The target was a KTSC domain-containing protein from Comamonas.

Target sequence: MEAPTQPFPGGVDMEIRQLHSSAISRAGFDAQTGVLRIWFTSDPAQGYDFFRVPPAVWQGLLSAPSAGRYFHAHIEKQYAAR

Starting antibody Fv, numbered sequentially along each chain: VH: QVQLVQSGAEVKKPGSSVKVSCKASGGTLGKDYVSWVRQAPGQGLEWMGWIIPTSGSANYAQKFQGRVIITADESSNTAYMELNSLKSEDTAVYYCAKEIYTLVFSDDDVTVEMNVIWGQGTMVTVSS VL: DIVLTQTPLSLPVSLGDQASISCRSSQSLLDNGVLYQLHWYLQKPGQSPKLLIYKVSNRASGVPDRFSGSGSGTDFTLKISRVEAEDLGVYFCSQTANPYQDTFGAGTKLELK

In silico complex, binder last:
Amino acid sequence: MEAPTQPFPGGVDMEIRQLHSSAISRAGFDAQTGVLRIWFTSDPAQGYDFFRVPPAVWQGLLSAPSAGRYFHAHIEKQYAAR
Amino acid sequence: QVQLVQSGAEVKKPGSSVKVSCKASGGTLGKDYVSWVRQAPGQGLEWMGWIIPTSGSANYAQKFQGRVIITADESSNTAYMELNSLKSEDTAVYYCAKEIYTLVFSDDDVTVEMNVIWGQGTMVTVSS
Amino acid sequence: DIVLTQTPLSLPVSLGDQASISCRSSQSLLDNGVLYQLHWYLQKPGQSPKLLIYKVSNRASGVPDRFSGSGSGTDFTLKISRVEAEDLGVYFCSQTANPYQDTFGAGTKLELK
């Protein structure tokens, strides 16, 4: 089944990973919608969504030597946030 | 600081269309959402839709689907809202609003700051 | 659509009073253990709206600390610890939890008795 265009509400179950990063506590990705969710260590209860993120960028975040630097370089200024 | 300057007031007849512009100065429209919100006289705020200016991806409130077109032109740093088939009920002030997310990195943490910058509003009057 | 219901619609105050404004959503704004996308705006007479509080409890830049936001699930509150004349106007809550159908509350007018 092709991904739905508007995965809300009911909480689309995204793949969530704990990160060992001074800046990012965990991140989630919904491959069906391209939504990347980032929780920063300063406020771990508040996620921030980034939209239309390619799966390759998600995999890059997971594999990067520094998730924080990867985020700053490849995500922060590239994708709309909410 | 980014400012949004909208086109001037318009008087329209029922059945016509209006296209309101929203130009960013002191910065770019950027990657974050630009929303259009209207306010009929003495009434509350009504969301019409948003656009992601860099991709051109737009989404509309169900009430306006089929009548509203939201676009952005990166080269002129301007967003537009066009409302077709105007009715007297469409008499309102039309606002554009730009969301701005700023991440502040420090040795100890990352903080997120958000703001929303509003244009001055454009009065559209629909009368016969 | 997520309906936001504000109470009261009109809130008469004296300067120096505490004020409390409620915003209730028709469905929970909690998404998969994640943030509430519930925001507060102030519109002073003749002006565009201005962001006060984003994501329930975060003050926007330049907003005095007498403003605070709280809540969870479906119930959200904006509080003003000591009302000043510059605080008069209409307060709106808004939600972006459904990013494809943003909505606003009907507004609460904060006005002098």

All structures and effects on binding described here were computed by a prediction model, not measured in a laboratory.

Trial 1 made the substitution VH Y101D in CDR-H3, which was predicted to reduce affinity relative to the starting design. The tyrosine had rested against target Y48, A81 and R82, whereas aspartate only grazed the latter two. Hydrogen bonds from VH K31 and D32 to the target backbone at E76 and A81 also disappeared. A charged group probably suited this packing site poorly, even with an arginine nearby.

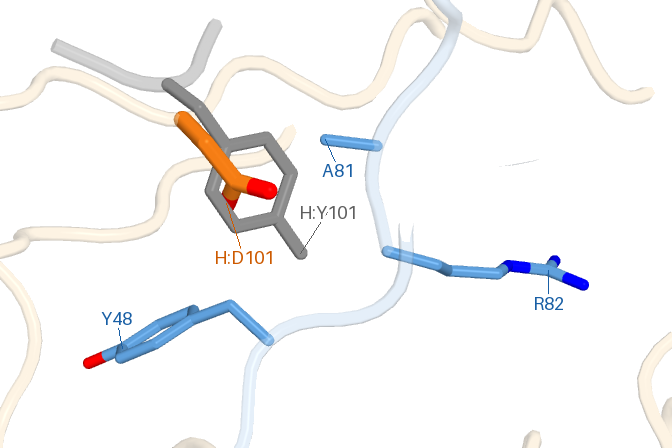
VH Y101D, with the old side chain in gray, the new one in orange, and target Y48, A81 and R82 in blue. Only one of the repeated predictions is pictured each time, with dashes for its possible hydrogen bonds; only those that persist from model to model count as bonds in the text.

In trial 2, the affinity of the VL D31M variant was estimated to be close to that of the starting design, which remained the working design. This CDR-L1 aspartate had formed a salt bridge with target R37, while methionine made only glancing contact with target R37 and D49. The bridge may have offered little net benefit, since pairing charges also means stripping water from them.

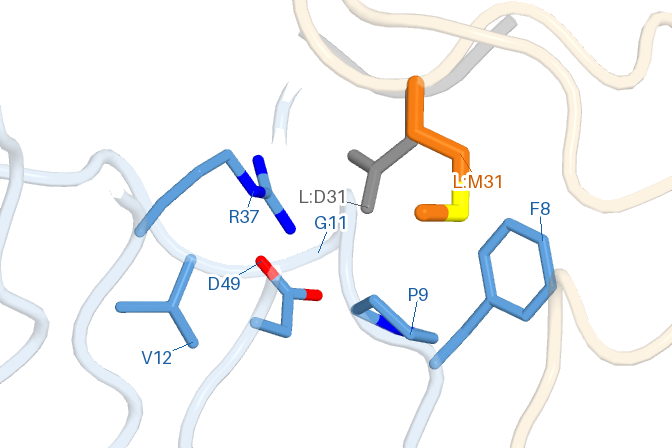
VL D31M near target F8, R37 and D49.

Computationally, the binder carrying VH K31R in trial 3 bound less favorably than the working design. Like lysine, the CDR-H1 arginine hydrogen-bonded to the backbone of target E76 and Y79 and lay against K77, Q78 and Y79. However, VH D32 lost its hydrogen bond to target A81, and VH F105 lost contact with target F71. Accommodating the larger charged group may have shifted neighboring parts of the interface.

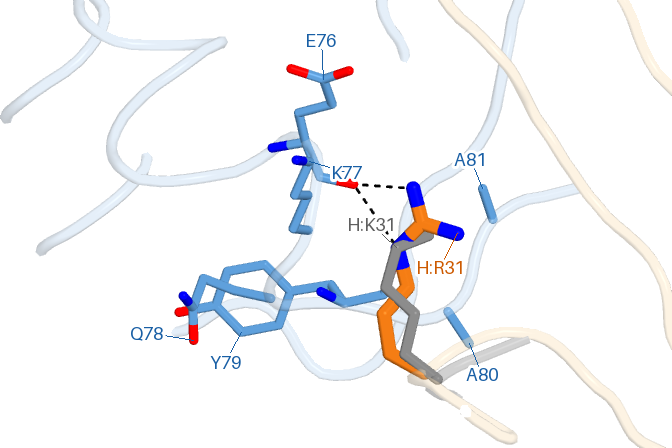
VH K31R beside the target stretch from E76 to A81.

Trial 4 introduced VH S57Y in CDR-H2, an affinity-enhancing change in the modelled complex. Serine had scarcely reached target R52, but tyrosine packed against it. An aromatic ring offers a broad surface to an arginine side chain, which plausibly outweighed the loss of contact between VL V34 and target G47. The substitution was carried forward into the working design.

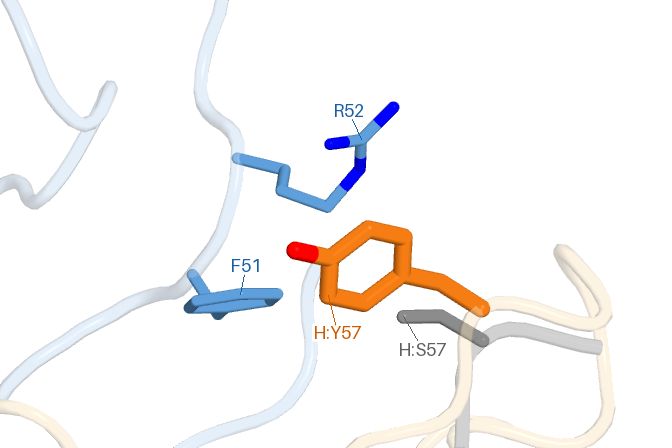
VH S57Y with target F51 and R52.

For VL N58E in trial 5, estimated affinity was lower than that of the working design. The CDR-L2 asparagine had only brushed target D43 and Q46, and glutamate placed a negative charge close to D43. Repulsion was the likely cost. The hydrogen bonds to target R82 also changed, with one gained from the VL P99 backbone and one lost from VL K55.

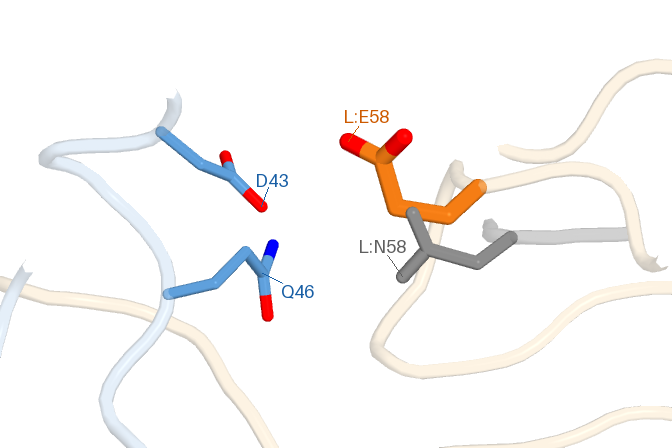
VL N58E beside target D43 and Q46.

Trial 6 applied VH Y101D to the design containing VH Y57, and computationally this binder bound far less favorably than the working design. Packing against target Y48, A81 and R82 gave way to marginal contact with A81. VL Q37 lost a hydrogen bond to the target R82 backbone, and a new contact between VH D109 and target S42 evidently did not compensate. Aspartate was thus disfavored in both backgrounds.

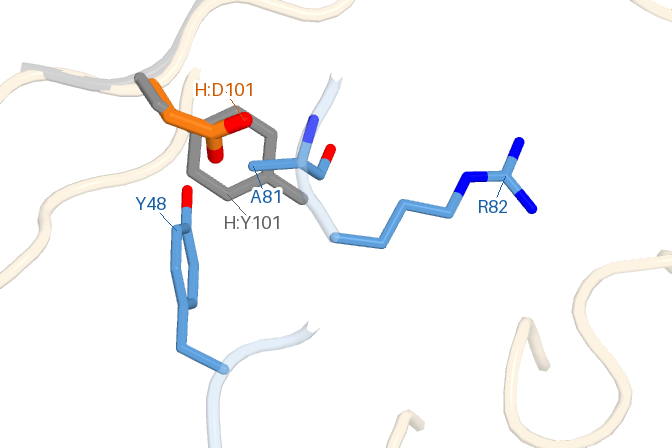
VH Y101D with target Y48, A81 and R82.

VH E99N, in trial 7, was predicted to be a strongly affinity-reducing change. The CDR-H3 glutamate had formed a salt bridge with target R82, whereas the shorter, neutral asparagine hardly reached A81 or R82. The hydrogen bond from VL Q37 to the target R82 backbone was lost as well. The contrast with trial 2 suggested that salt bridges differed greatly in value across this interface.

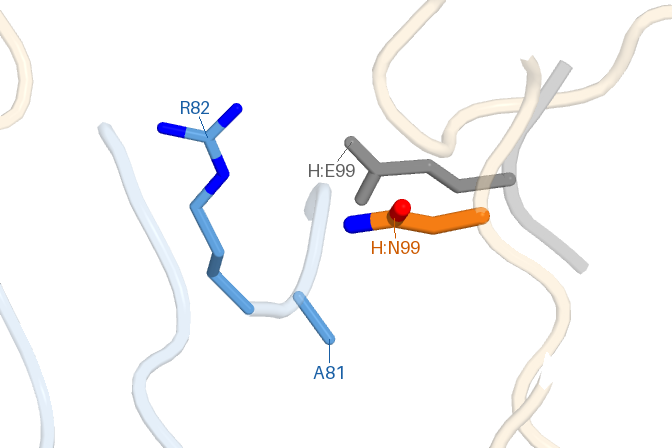
VH E99N near target A81 and R82.

In trial 8, the VL L29V variant had a lower estimated affinity than the working design. Leucine at this CDR-L1 position had touched target F8 only lightly, and valine made no consistent contact with the target. So small a loss did not readily explain the result, though leucine may have helped support the loop's shape.

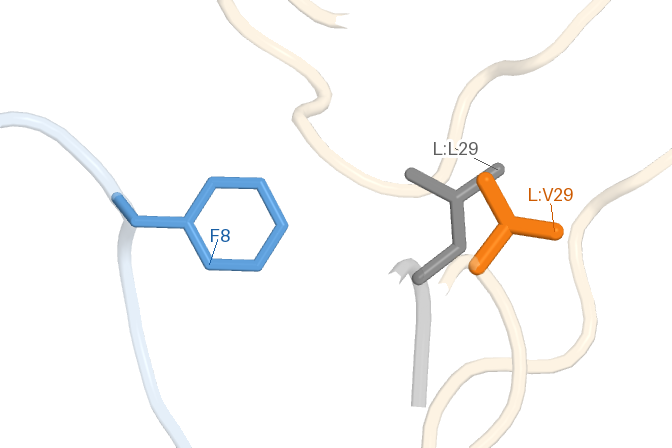
VL L29V and target F8.

With VH V112I in trial 9, the binder was computed to bind less favorably than the working design. Both side chains packed against target F40 and Y48 from CDR-H3, so the contacts gave no clear explanation. Possibly the space beside these aromatic rings already fitted valine and left little room for another carbon.

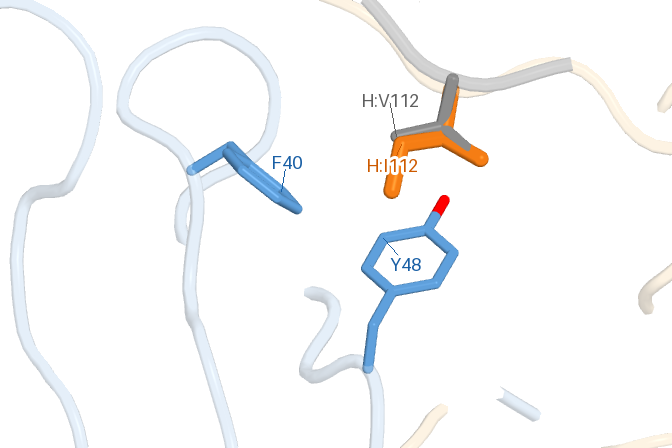
VH V112I beside target F40 and Y48.

Trial 10 tested VH Y33F in CDR-H1, which was predicted to enhance affinity. Phenylalanine kept the ring's contacts with target F51, A80 and R82. Elsewhere, VL L35 came to rest on target Q46, and the VL P99 backbone gained a hydrogen bond to target R82. Removing the hydroxyl may have spared the cost of burying a polar group, or let the chains settle together better. VH Y33F joined VH S57Y in the working design.

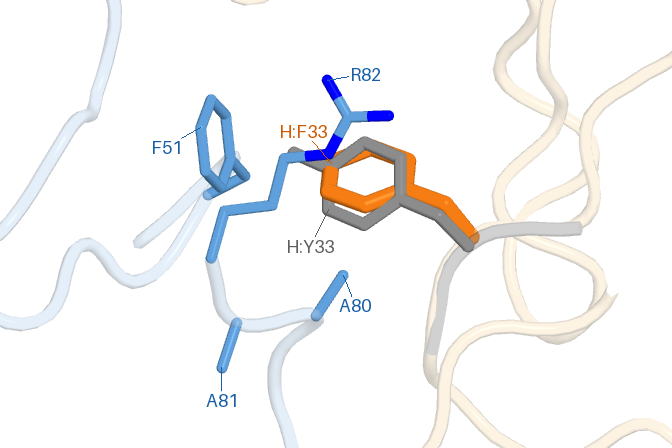
VH Y33F among target F51, A80, A81 and R82.

The affinity estimated for VL T96S in trial 11 was close to that of the working design. Serine preserved this CDR-L3 position's contact with target R82, suggesting that threonine's methyl group was dispensable. VL Y36 gained packing against target R37 and hydrogen bonds to R37 and D49, while VL L35 left target Q46. The rearrangement brought no clear advantage, and the substitution was not kept.

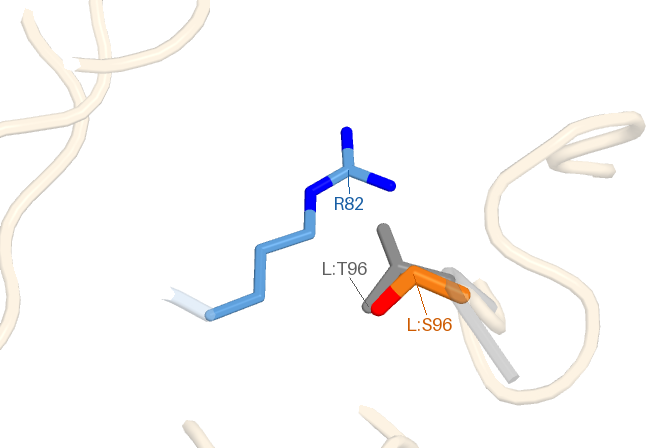
VL T96S next to target R82.

In trial 12, the binder carrying VH Y101K bound less favorably in the model than the working design. By this stage the tyrosine packed against only A81 and R82 of the target. Lysine retained both contacts and added a hydrogen bond to the A81 backbone. That bond probably could not repay the cost of confining a positive charge beside an arginine.

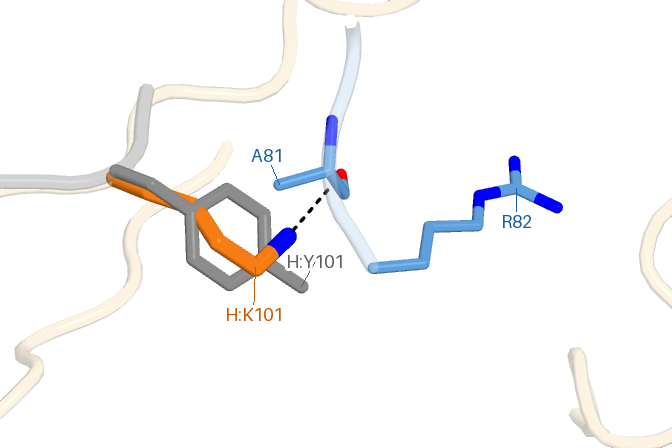
VH Y101K with target A81 and R82.

Trial 13 made VH F105N in CDR-H3, a change predicted to be neutral for affinity. Phenylalanine had leaned on H72 in a target helix, whereas asparagine found no lasting partner, and VL L35 lost its contact with target Q46. Those contacts apparently contributed little in this background. The working design was unchanged.

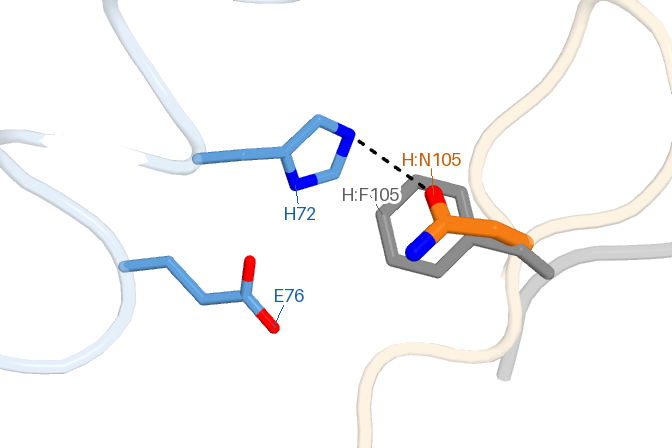
VH F105N near target H72 and E76.

For VL Y100K in trial 14, estimated affinity stayed near that of the working design. The CDR-L3 tyrosine had packed against target F51, but lysine did not engage the target consistently, and the hydrogen bond from the VL P99 backbone to target R82 disappeared. The tyrosine may have been redundant because VH F33 and VL P99 also covered target F51. Lysine was not adopted.

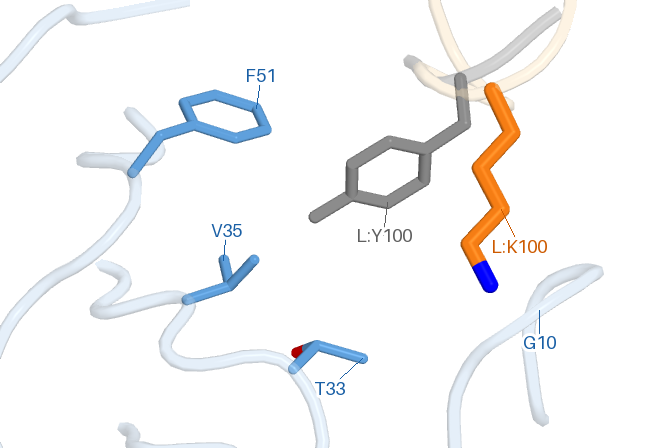
VL Y100K with target T33, V35 and F51.

Computationally, the binder carrying VL G33L in trial 15 bound comparably to the working design. The CDR-L1 glycine had only skimmed target A45. Leucine reached target M14, I16 and W39, and its backbone hydrogen-bonded to W39, while VL L35 moved from target Q46 to R37 and G47. The added contacts did not explain the neutral outcome, although losing glycine's backbone freedom might have offset them. Glycine was retained.

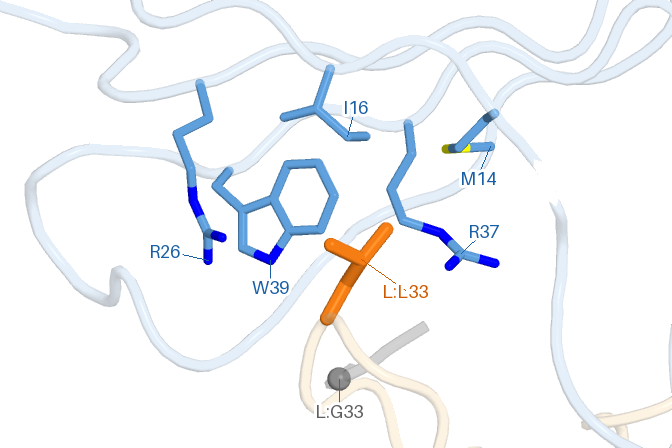
VL G33L near target M14, I16, R37 and W39.

VH Y101P, in trial 16, was an affinity-neutral change in the modelled complex and was not carried forward. Proline kept the packing against target A81 but gave up that against R82. The aromatic ring therefore seemed unnecessary in this background. Taken with aspartate and lysine, this suggested that the position needed an uncharged residue able to pack against target A81.

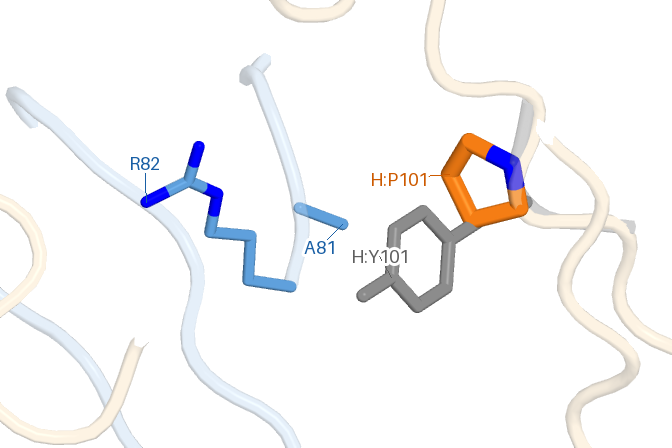
VH Y101P beside target A81 and R82.

In trial 17, the VH V110I variant's affinity was estimated to be similar to that of the working design. This CDR-H3 residue kept its backbone hydrogen bond to target S42, while its side chain traded target F40 for A23 and VL L35 lost contact with target Q46. One hydrophobic contact seemed to stand in for another, and valine stayed.

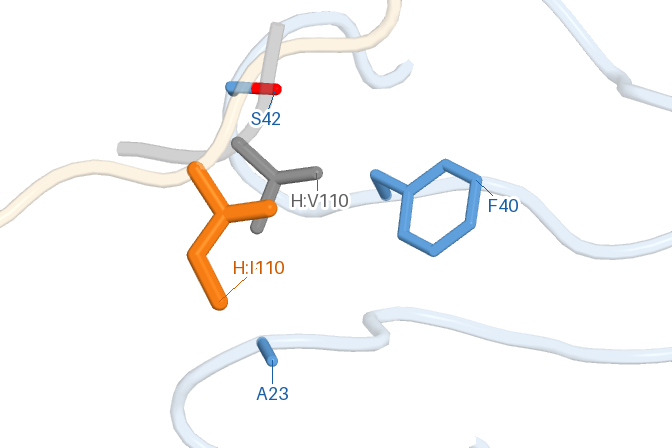
VH V110I with target A23, F40 and S42.

The best design overall combined VH S57Y and VH Y33F with an unchanged VL. It was predicted to bind far better than the starting design, and its interface was modelled with confidence.

Final sequence: VH: QVQLVQSGAEVKKPGSSVKVSCKASGGTLGKDFVSWVRQAPGQGLEWMGWIIPTSGYANYAQKFQGRVIITADESSNTAYMELNSLKSEDTAVYYCAKEIYTLVFSDDDVTVEMNVIWGQGTMVTVSS VL: DIVLTQTPLSLPVSLGDQASISCRSSQSLLDNGVLYQLHWYLQKPGQSPKLLIYKVSNRASGVPDRFSGSGSGTDFTLKISRVEAEDLGVYFCSQTANPYQDTFGAGTKLELK

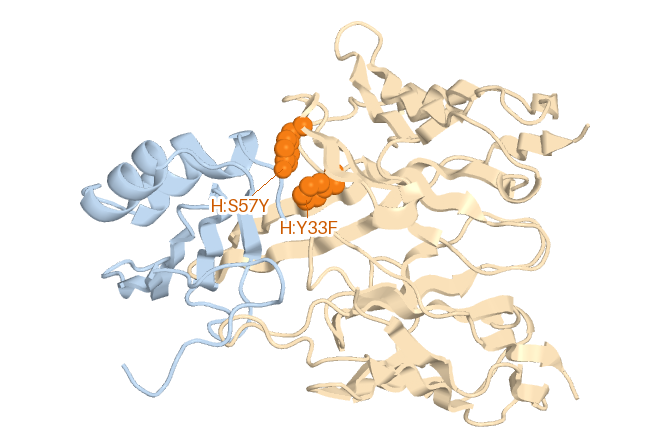
The final complex, with the target in pale blue, the binder in pale orange, and the side chains introduced by VH Y33F and VH S57Y as orange spheres.

The predictions favored a binder that surrounded the end of the target chain, especially R82. An acidic side chain at VH 99 appeared particularly important, and VL D102 made a further, untested salt bridge to the same arginine. Nearby, they preferred phenylalanine to tyrosine at VH 33, against target F51, A80 and R82, and an uncharged packing residue, tyrosine or proline, at VH 101. They also favored tyrosine over serine at VH 57 against target R52, lysine over arginine at VH 31, compact valine at VH 112 against target F40 and Y48, and leucine over valine at VL 29.

The substitutions tried at VH 105 and 110 and at VL 31, 33, 96 and 100 made little predicted difference, even when contacts appeared or vanished. The changes to avoid, according to the predictions, were removing the VH E99 salt bridge, placing a charge of either sign at VH 101, putting an acid at VL 58 beside target D43, and enlarging VH 31 or VH 112.